Engineer: The target is ClpC1, the ATP-binding subunit of the ATP-dependent Clp protease, from Planctomycetota.

Target sequence: MFESYTENARSVMDRARQEAQKLRHDHIGTEHILLGLIEVKEGFAAEVLRHRDVDLARTREQVKKMVKHGAGPESGDYNTLPRTAHAQNALNDAVKEARALKHNKIGTEHILLGLLYENEGTGAQVLQNLGLKLDEVRQDALFFINRSKNIRMTE

Starting minibinder: SLSRAIELFQNGLIPLDEFRARYEEIAREEEEEYDAEGGGSNSPAARERRRLFREFRSFRFERVVAAAQ

Folding the sequences together gives this model.
Amino acid sequence: MFESYTENARSVMDRARQEAQKLRHDHIGTEHILLGLIEVKEGFAAEVLRHRDVDLARTREQVKKMVKHGAGPESGDYNTLPRTAHAQNALNDAVKEARALKHNKIGTEHILLGLLYENEGTGAQVLQNLGLKLDEVRQDALFFINRSKNIRMTE
Amino acid sequence: SLSRAIELFQNGLIPLDEFRARYEEIAREEEEEYDAEGGGSNSPAARERRRLFREFRSFRFERVVAAAQ
């Protein structure tokens, strides 16, 4: 099995699943991934967002305004929640970006960039509603992408 | 807090020297807070992350100053 995500990026997806569980959702959307990006403070995406006053409390509040609390029971195993189309596309875009730059691992900064490309996803809309200009956030993510020593040039 | 200092500077409410001092102090406080929360590992990955965070702060500062020109 190829290991293509950094430890922090894997933690983001675990936190995203926990956020979906808290809302009783039967899916992982870009809004849950966004919450996960903020929660993994060691990740480069969290640093980008912190510099723009994106914090967990404000983001959760904005998510709740845009999506309904789910009515789902706890009967299912939340370990295997399906991703929405926008969430899957965001992760696919993160992989494409890492491959285009010949990175051997996908970090939180790639996931953030992929989330921003999905501008119709709830996650990107939350950031816009918090006052962020997505092109500026993308440039911040690219700062970390371009300077990470986690790059393998010929794999 | 960094966004607050940036807003004050961009709106002309504080001069450059005061903005620089506030920016550097906020950055120092946040690094100390991070270390106190157990983020002071000496692993190569942790050192690289701290270096990149410091470089990012400088990158953001320079962009803010350049945009105000």
């Amino acid at each position: 099995m190829f290991e293509s995500y950094t430890e922090n990026a894997r933690s983001v997806m675990d936190r995203a699943r926990q956020e979906a569980q808290k809302l009783r959702h039967d899916h992982i959307g870009t809004e849950h991934i966004l919450l996960g990006l903020i929660e993994v403070k060691e990740g480069f995406a969290a640093e980008v967002l912190r510099h723009r006053d994106v914090d967990l409390a404000r983001t959760r509040e904005q998510v709740k305004k845009m999506v309904k609390h789910g009515a789902g029971p706890e009967s299912g195993d939340y370990n295997t929640l399906p991703r929405t189309a926008h969430a899957q596309n965001a992760l696919n875009d993160a992989v494409k970006e890492a491959r285009a730059l010949k990175h051997n691992k996908i970090g939180t900064e790639h996931i953030l960039l992929g989330l921003l490309y999905e501008n119709e996803g709830t996650g990107a809309q939350v950031l816009q509603n918090l006052g962020l200009k997505l092109d500026e956030v993308r440039q911040d993510a690219l700062f970390f992408i371009n300077r990470s020593k986690n790059i393998r040039m010929t794999e | 807090s960094l966004s607050r200092a940036i807003e004050l500077f961009q709106n002309g409410l504080i001069p450059l020297d005061e903005f620089r001092a506030r920016y550097e102090e906020i950055a120092r406080e946040e690094e100390e807070e991070y270390d106190a929360e157990g983020g002071g590992s000496n692993s190569p990955a942790a050192r690289e992350r701290r270096r990149l965070f410091r470089e990012f702060r400088s990158f953001r500062f320079e962009r803010v100053v350049a945009a105000a020109q």

All structures and outcomes here are computed rather than measured, with each effect judged from the predicted interface.

What happens with binder mutations Phe53 to Tyr, Phe56 to Leu and Phe59 to Tyr, all in helix 3?

Analyst: Predicted affinity falls sharply. The original rings cover target residues including Phe44, His51, Phe143 and Phe144. This candidate has no reliable placement, so the loss cannot be traced to one mutation.

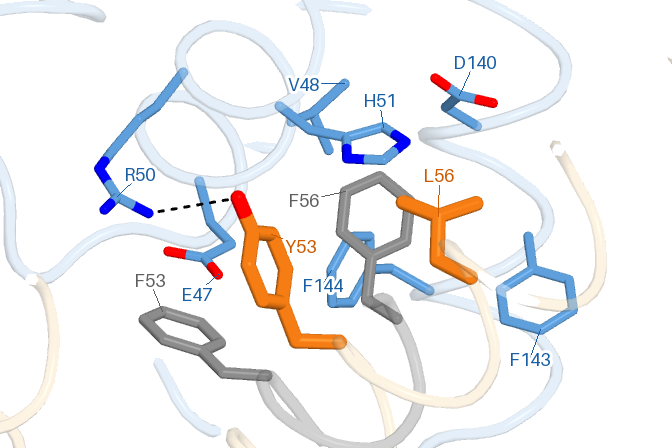
Phe56 to Leu and Phe53 to Tyr near target Glu47, His51 and Phe144, with old side chains gray, new ones orange and target residues blue. Throughout, dashed lines are the polar contacts of just the one model drawn; some don't hold up in repeat predictions, and the text doesn't count them.

Engineer: What about Ser3 to Asn in helix 1, with Leu52 to His and Phe53 to Trp in helix 3?

Analyst: It is a far poorer predicted binder, with an uncertain pose. Originally, Ser3 hydrogen-bonds to target Asp53, while Leu52 and Phe53 rest against target Phe44 and Phe144. Polar histidine may suit those rings badly, though its effect is not isolated.

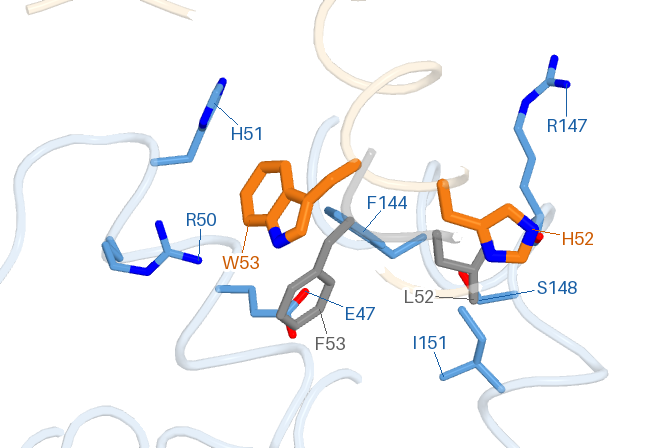
Leu52 to His and Phe53 to Trp near target Glu47, Phe144 and Arg147.

Engineer: And Leu2 to Phe in helix 1, with Glu48 to Asp and Arg49 to Ser in helix 3?

Analyst: Predicted affinity is about the same. Phe2 keeps the contact with target His51, and Asp48 stays peripheral. Ser49 retains target Phe44 but loses Glu42, while binder Arg57 gains a salt bridge to target Glu47. The starting sequence remains the working design.

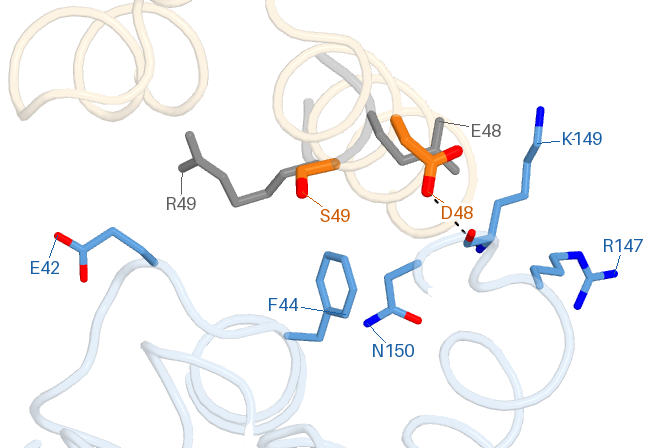
Arg49 to Ser and Glu48 to Asp near target Glu42, Phe44 and Arg147.

Engineer: How does Glu30 to Pro in helix 2 fare, with Phe59 to Gln and Arg60 to Met in helix 3?

Analyst: It underperforms in silico. Pro30 loses the salt bridge to target Arg50, and Met60 no longer lies against target His51, although Gln59 still meets target Phe143. Either the lost contacts or proline's strain on the helix could contribute.

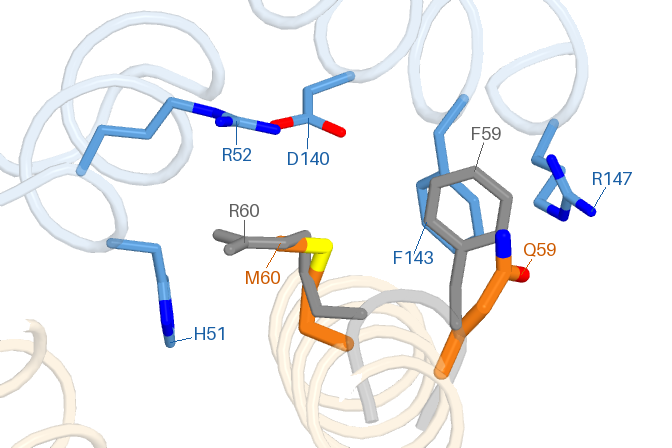
Arg60 to Met and Phe59 to Gln near target His51, Arg52 and Phe143.

Engineer: What does Glu55 to Pro do alone?

Analyst: Predicted affinity drops steeply. Glu55 only grazes target Phe143 and Arg147, yet the candidate cannot be placed with confidence. Proline lacks the backbone hydrogen a helix needs for bonding, so it probably distorts helix 3, which carries most of the interface.

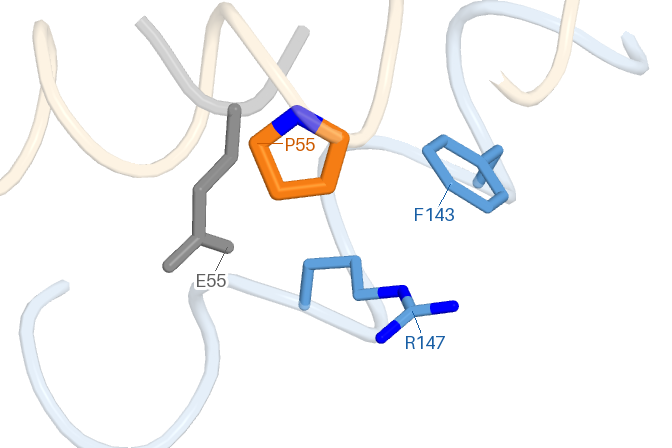
Glu55 to Pro beside target Phe143 and Arg147.

Engineer: And Phe53 to Gln?

Analyst: It performs about equally in silico and is not kept. Glutamine gives up target Phe44 and Phe144 but hydrogen-bonds to target Glu47, and binder Glu55 settles against target Phe143. An aromatic ring seems dispensable here.

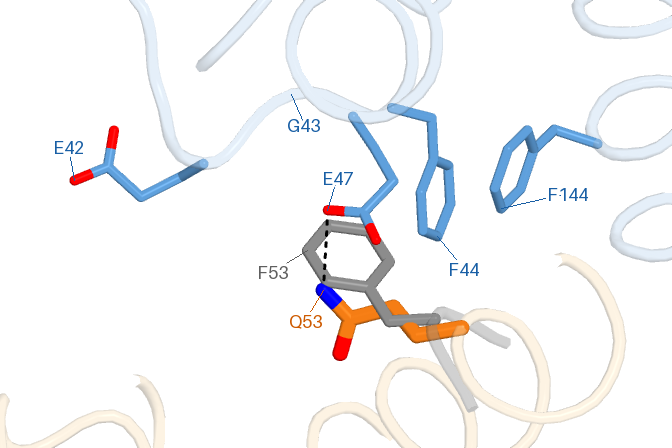
Phe53 to Gln near target Phe44, Glu47 and Phe144.

Engineer: What about Phe56 to Arg?

Analyst: This is a much poorer predicted binder, with no dependable pose. Phe56 nestles among target Glu47, Val48, His51, Asp140, Phe143 and Phe144. Despite the nearby acids, burying a charge among those rings is probably costly.

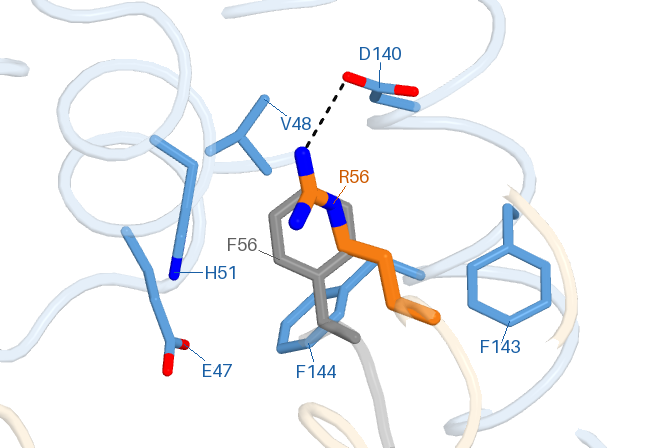
Phe56 to Arg among target His51, Asp140, Phe143 and Phe144.

Engineer: How does Ser3 to Gly compare?

Analyst: Predicted affinity hardly moves. The hydrogen bond to target Asp53 disappears, while binder Tyr34 gains contact with target Glu42. The serine side chain appears to matter little.

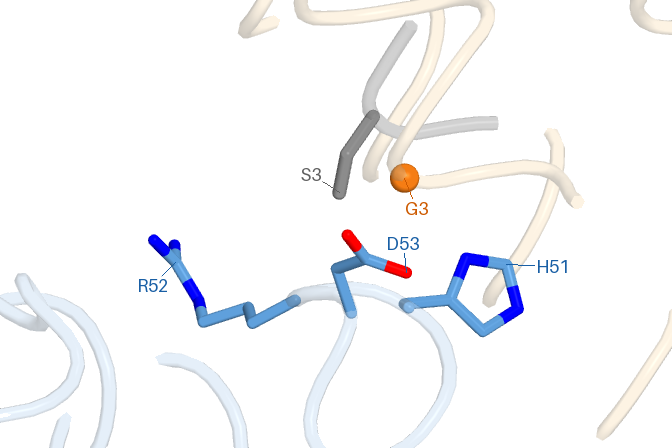
Ser3 to Gly near target His51 and Asp53.

Engineer: What comes of Leu52 to Met, Phe53 to Trp and Arg60 to Ser?

Analyst: Predicted affinity falls. Met52 keeps leucine's partners and adds target Ile151, but Trp53 leaves target Phe44 and Phe144, and Ser60 scarcely reaches target His51. Binder Glu30 also loses its salt bridge. The cost could lie with any of the three mutations.

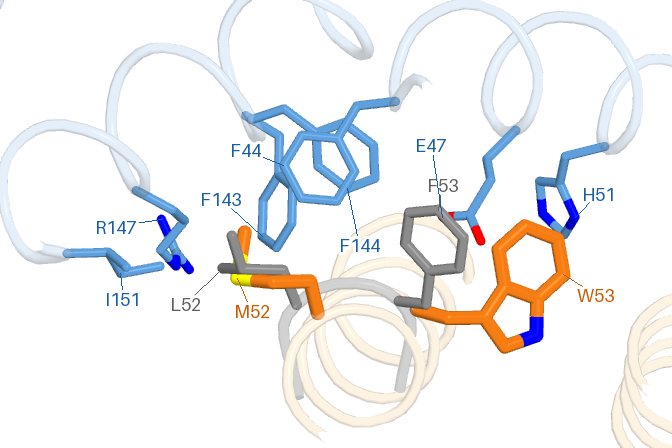
Leu52 to Met and Phe53 to Trp near target Phe44, Phe144 and Ile151.

Engineer: And Ser3 to Lys?

Analyst: The candidate is level with the working design in silico. Lysine replaces the hydrogen bond to target Asp53 with a salt bridge, but also approaches target Arg58. Attraction and repulsion may cancel.

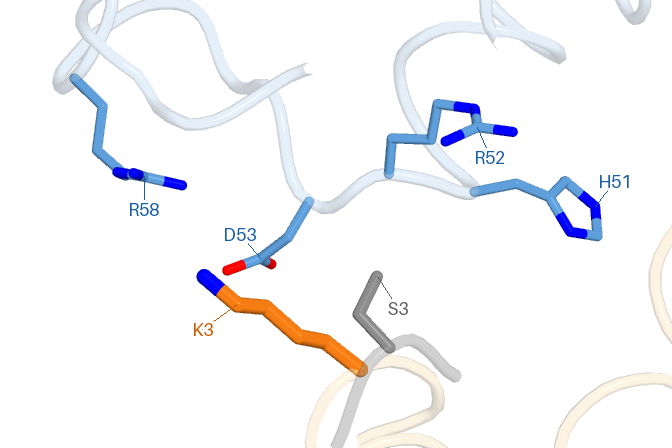
Ser3 to Lys near target Asp53 and Arg58.

Engineer: What does Glu30 to Asp do?

Analyst: It leaves predicted affinity essentially unchanged. The shorter acid still pairs with target Arg50, preserving the local chemistry, though binder Arg49 loses contact with target Glu42.

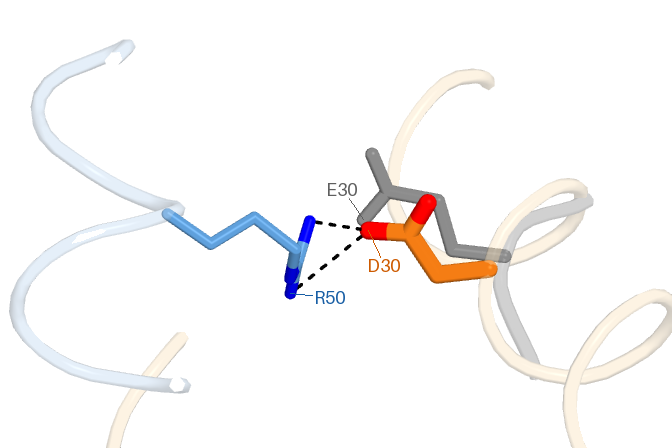
Glu30 to Asp beside target Arg50.

Engineer: How about Phe56 to Tyr?

Analyst: It is a comparable predicted binder, so the working design stays. Tyrosine keeps the ring's contacts and adds a hydrogen bond to target Asp140. Losses elsewhere may offset that, as binder Leu52 parts from target Phe144 and binder Arg49 from target Glu42.

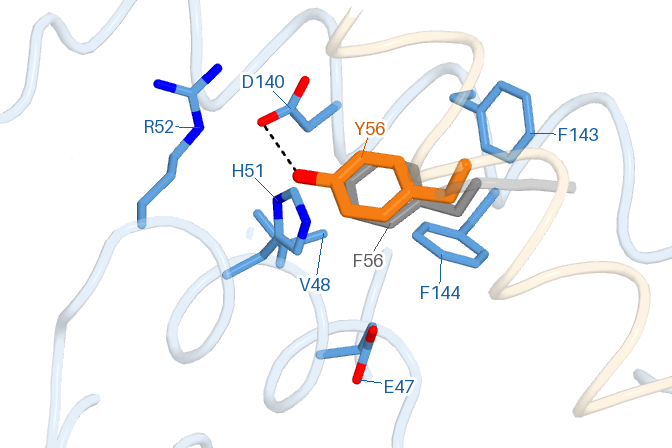
Phe56 to Tyr among target His51, Asp140, Phe143 and Phe144.

Engineer: What about Leu2 to Phe, Tyr34 to His in helix 2, and Phe56 to Ile?

Analyst: The candidate underperforms badly in silico, and its placement is unresolved. Phe2 is tolerated in an earlier combination, and Tyr34 only brushes target Glu42. Suspicion therefore falls on Ile56, whose branched shape may fit poorly where a flat ring sits.

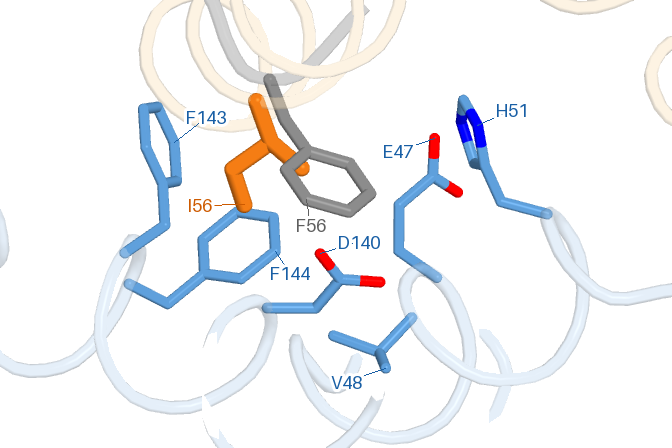
Phe56 to Ile, overlaid on the working design's pose, near target His51, Phe143 and Phe144.

Engineer: And Ser3 to Arg, Glu48 to Arg and Phe59 to Leu?

Analyst: Predicted affinity falls a long way, leaving no trustworthy pose. In the working design, Ser3 meets target Asp53, Glu48 skims target Arg147, and Phe59 leans on target Phe143. Added positive charge might repel the target's arginines, but the contacts cannot settle the cause.

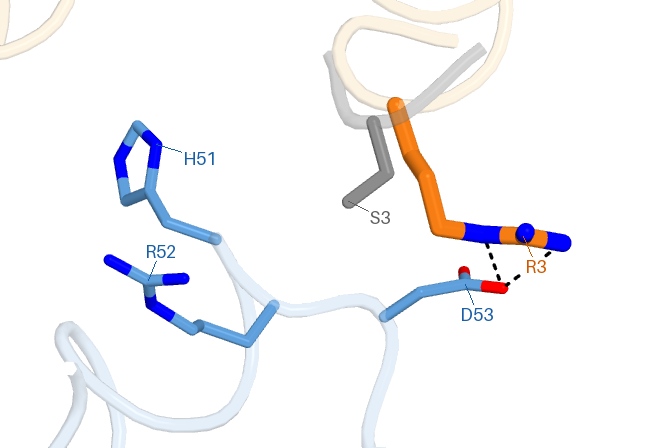
Ser3 to Arg near target His51, Arg52 and Asp53.

Engineer: What does Phe56 to Leu do by itself?

Analyst: It makes a poorer predicted binder. Leucine retains target His51, Asp140, Phe143 and Phe144 but loses Glu47 and Val48. Binder Leu2, Ser3 and Glu30 lose contacts too. Hydrophobicity alone seems insufficient without the ring's reach and shape.

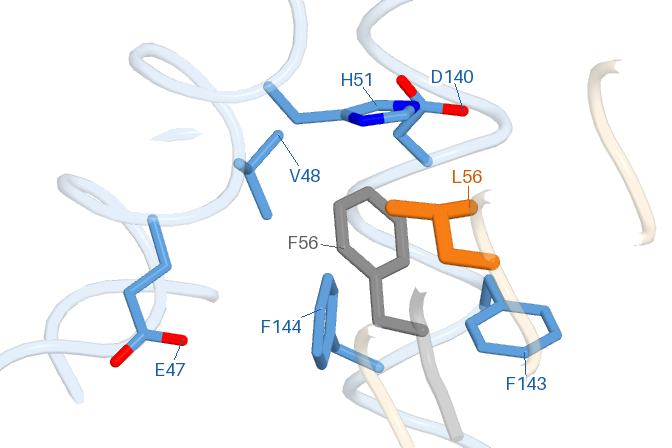
Phe56 to Leu among target Glu47, Val48, His51 and Phe144.

Engineer: How do Glu30 to Phe, Phe59 to Tyr and Arg60 to Leu fare together?

Analyst: Predicted affinity holds steady, and none is kept. Phe30 trades the salt bridge with target Arg50 for a backbone hydrogen bond and reaches target His51. Tyr59 and Leu60 maintain contact with target Phe143 and His51, respectively. The acid at binder position 30 looks replaceable.

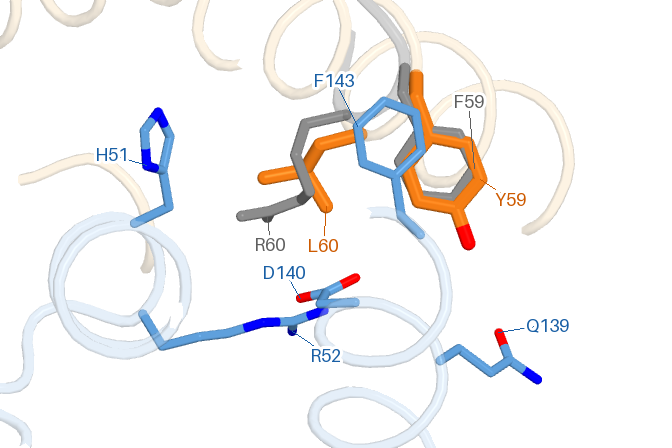
Arg60 to Leu and Phe59 to Tyr near target His51 and Phe143.

Engineer: And Glu30 to Lys?

Analyst: Predicted affinity rises, and this becomes the working design. Where glutamate pairs with target Arg50, lysine hydrogen-bonds to that residue's backbone, lies along it and target His51, and forms a salt bridge with target Asp53. Its long chain and positive tip probably exploit partners that neither acid can.

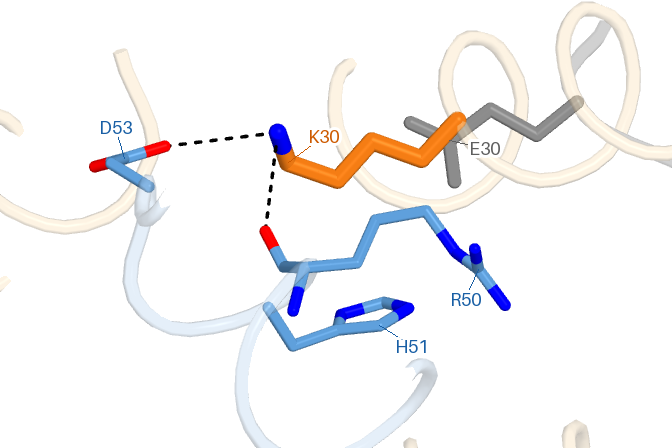
Glu30 to Lys near target Arg50, His51 and Asp53.

Engineer: With Lys30 in place, what about Phe53 to Val, Phe56 to Tyr and Phe59 to Ala?

Analyst: This candidate outperforms the working design in silico, and all three mutations carry forward. Val53 keeps target Phe44 and Glu47 but releases Phe144, while Ala59 still touches target Phe143. Tyr56 hydrogen-bonds to target Asp140 and leaves Glu47 and Val48. Elsewhere, binder Arg49 gains a hydrogen bond to the backbone of target Lys41, and binder Arg60 loses a salt bridge to target Asp140.

Tyr56 alone makes little difference in the starting design, so smaller neighbours or Lys30 may help it settle. No single mutation can take the credit.

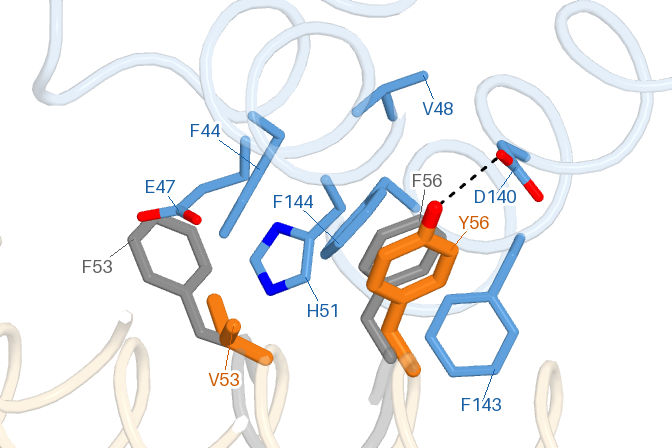
Phe56 to Tyr and Phe53 to Val near target Phe44, Glu47, Asp140 and Phe144.

Engineer: What does Arg63 to Lys do, in helix 3?

Analyst: Predicted affinity falls, so arginine stays. Arg63 forms a salt bridge with target Asp140 despite lying near target Arg52, whereas lysine merely grazes target Gln139. Binder Arg57 also loses its hydrogen bond to target His51. Arginine's longer reach and broad charged tip seem to matter beyond charge alone.

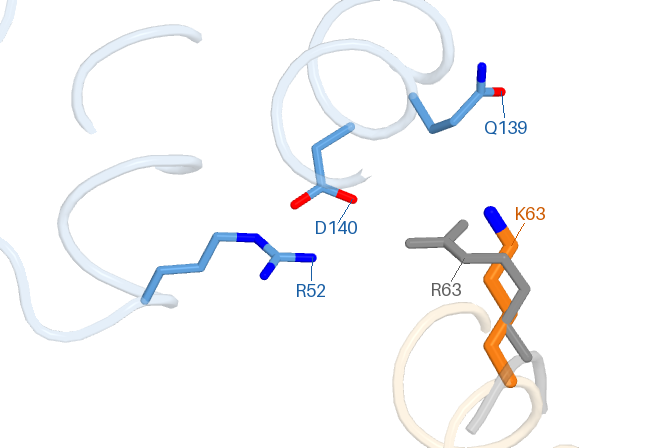
Arg63 to Lys near target Arg52, Gln139 and Asp140.

Engineer: Which design comes out best overall?

Analyst: The one carrying Glu30 to Lys, Phe53 to Val, Phe56 to Tyr and Phe59 to Ala. It is a far better predicted binder than the start, with a confidently modelled interface.

Final sequence: SLSRAIELFQNGLIPLDEFRARYEEIAREKEEEYDAEGGGSNSPAARERRRLVREYRSARFERVVAAAQ

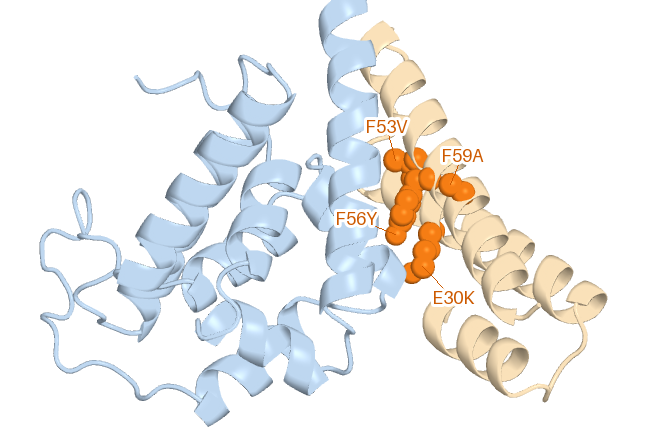
The final complex, with the target pale blue, the binder pale orange and side chains that differ from the start as orange spheres.

Engineer: What does this target want from a binder?

Analyst: The predictions favor an intact helix 3 presenting phenylalanine or tyrosine at position 56 to target His51, Phe143 and Phe144, with tyrosine also bonding to target Asp140. Beside it, hydrophobic Leu52 covers target Phe44 and Phe144. Binder positions 53 and 59 can be small, at least together and alongside Tyr56 and Lys30.

Around that core, they favor lysine at binder position 30, reaching the backbone of target Arg50, and arginine at 63, pairing with target Asp140. In the final model, binder Glu33, Glu37, Arg49 and Glu55 add salt bridges to target Arg50, Lys41, Glu47 and Arg147, respectively, though their separate value is unknown. Binder position 3 accepts serine, glycine or lysine.

The predictions argue against proline within helix 3, charged or aliphatic replacements for the ring at 56, and treating lysine as interchangeable with arginine at 63.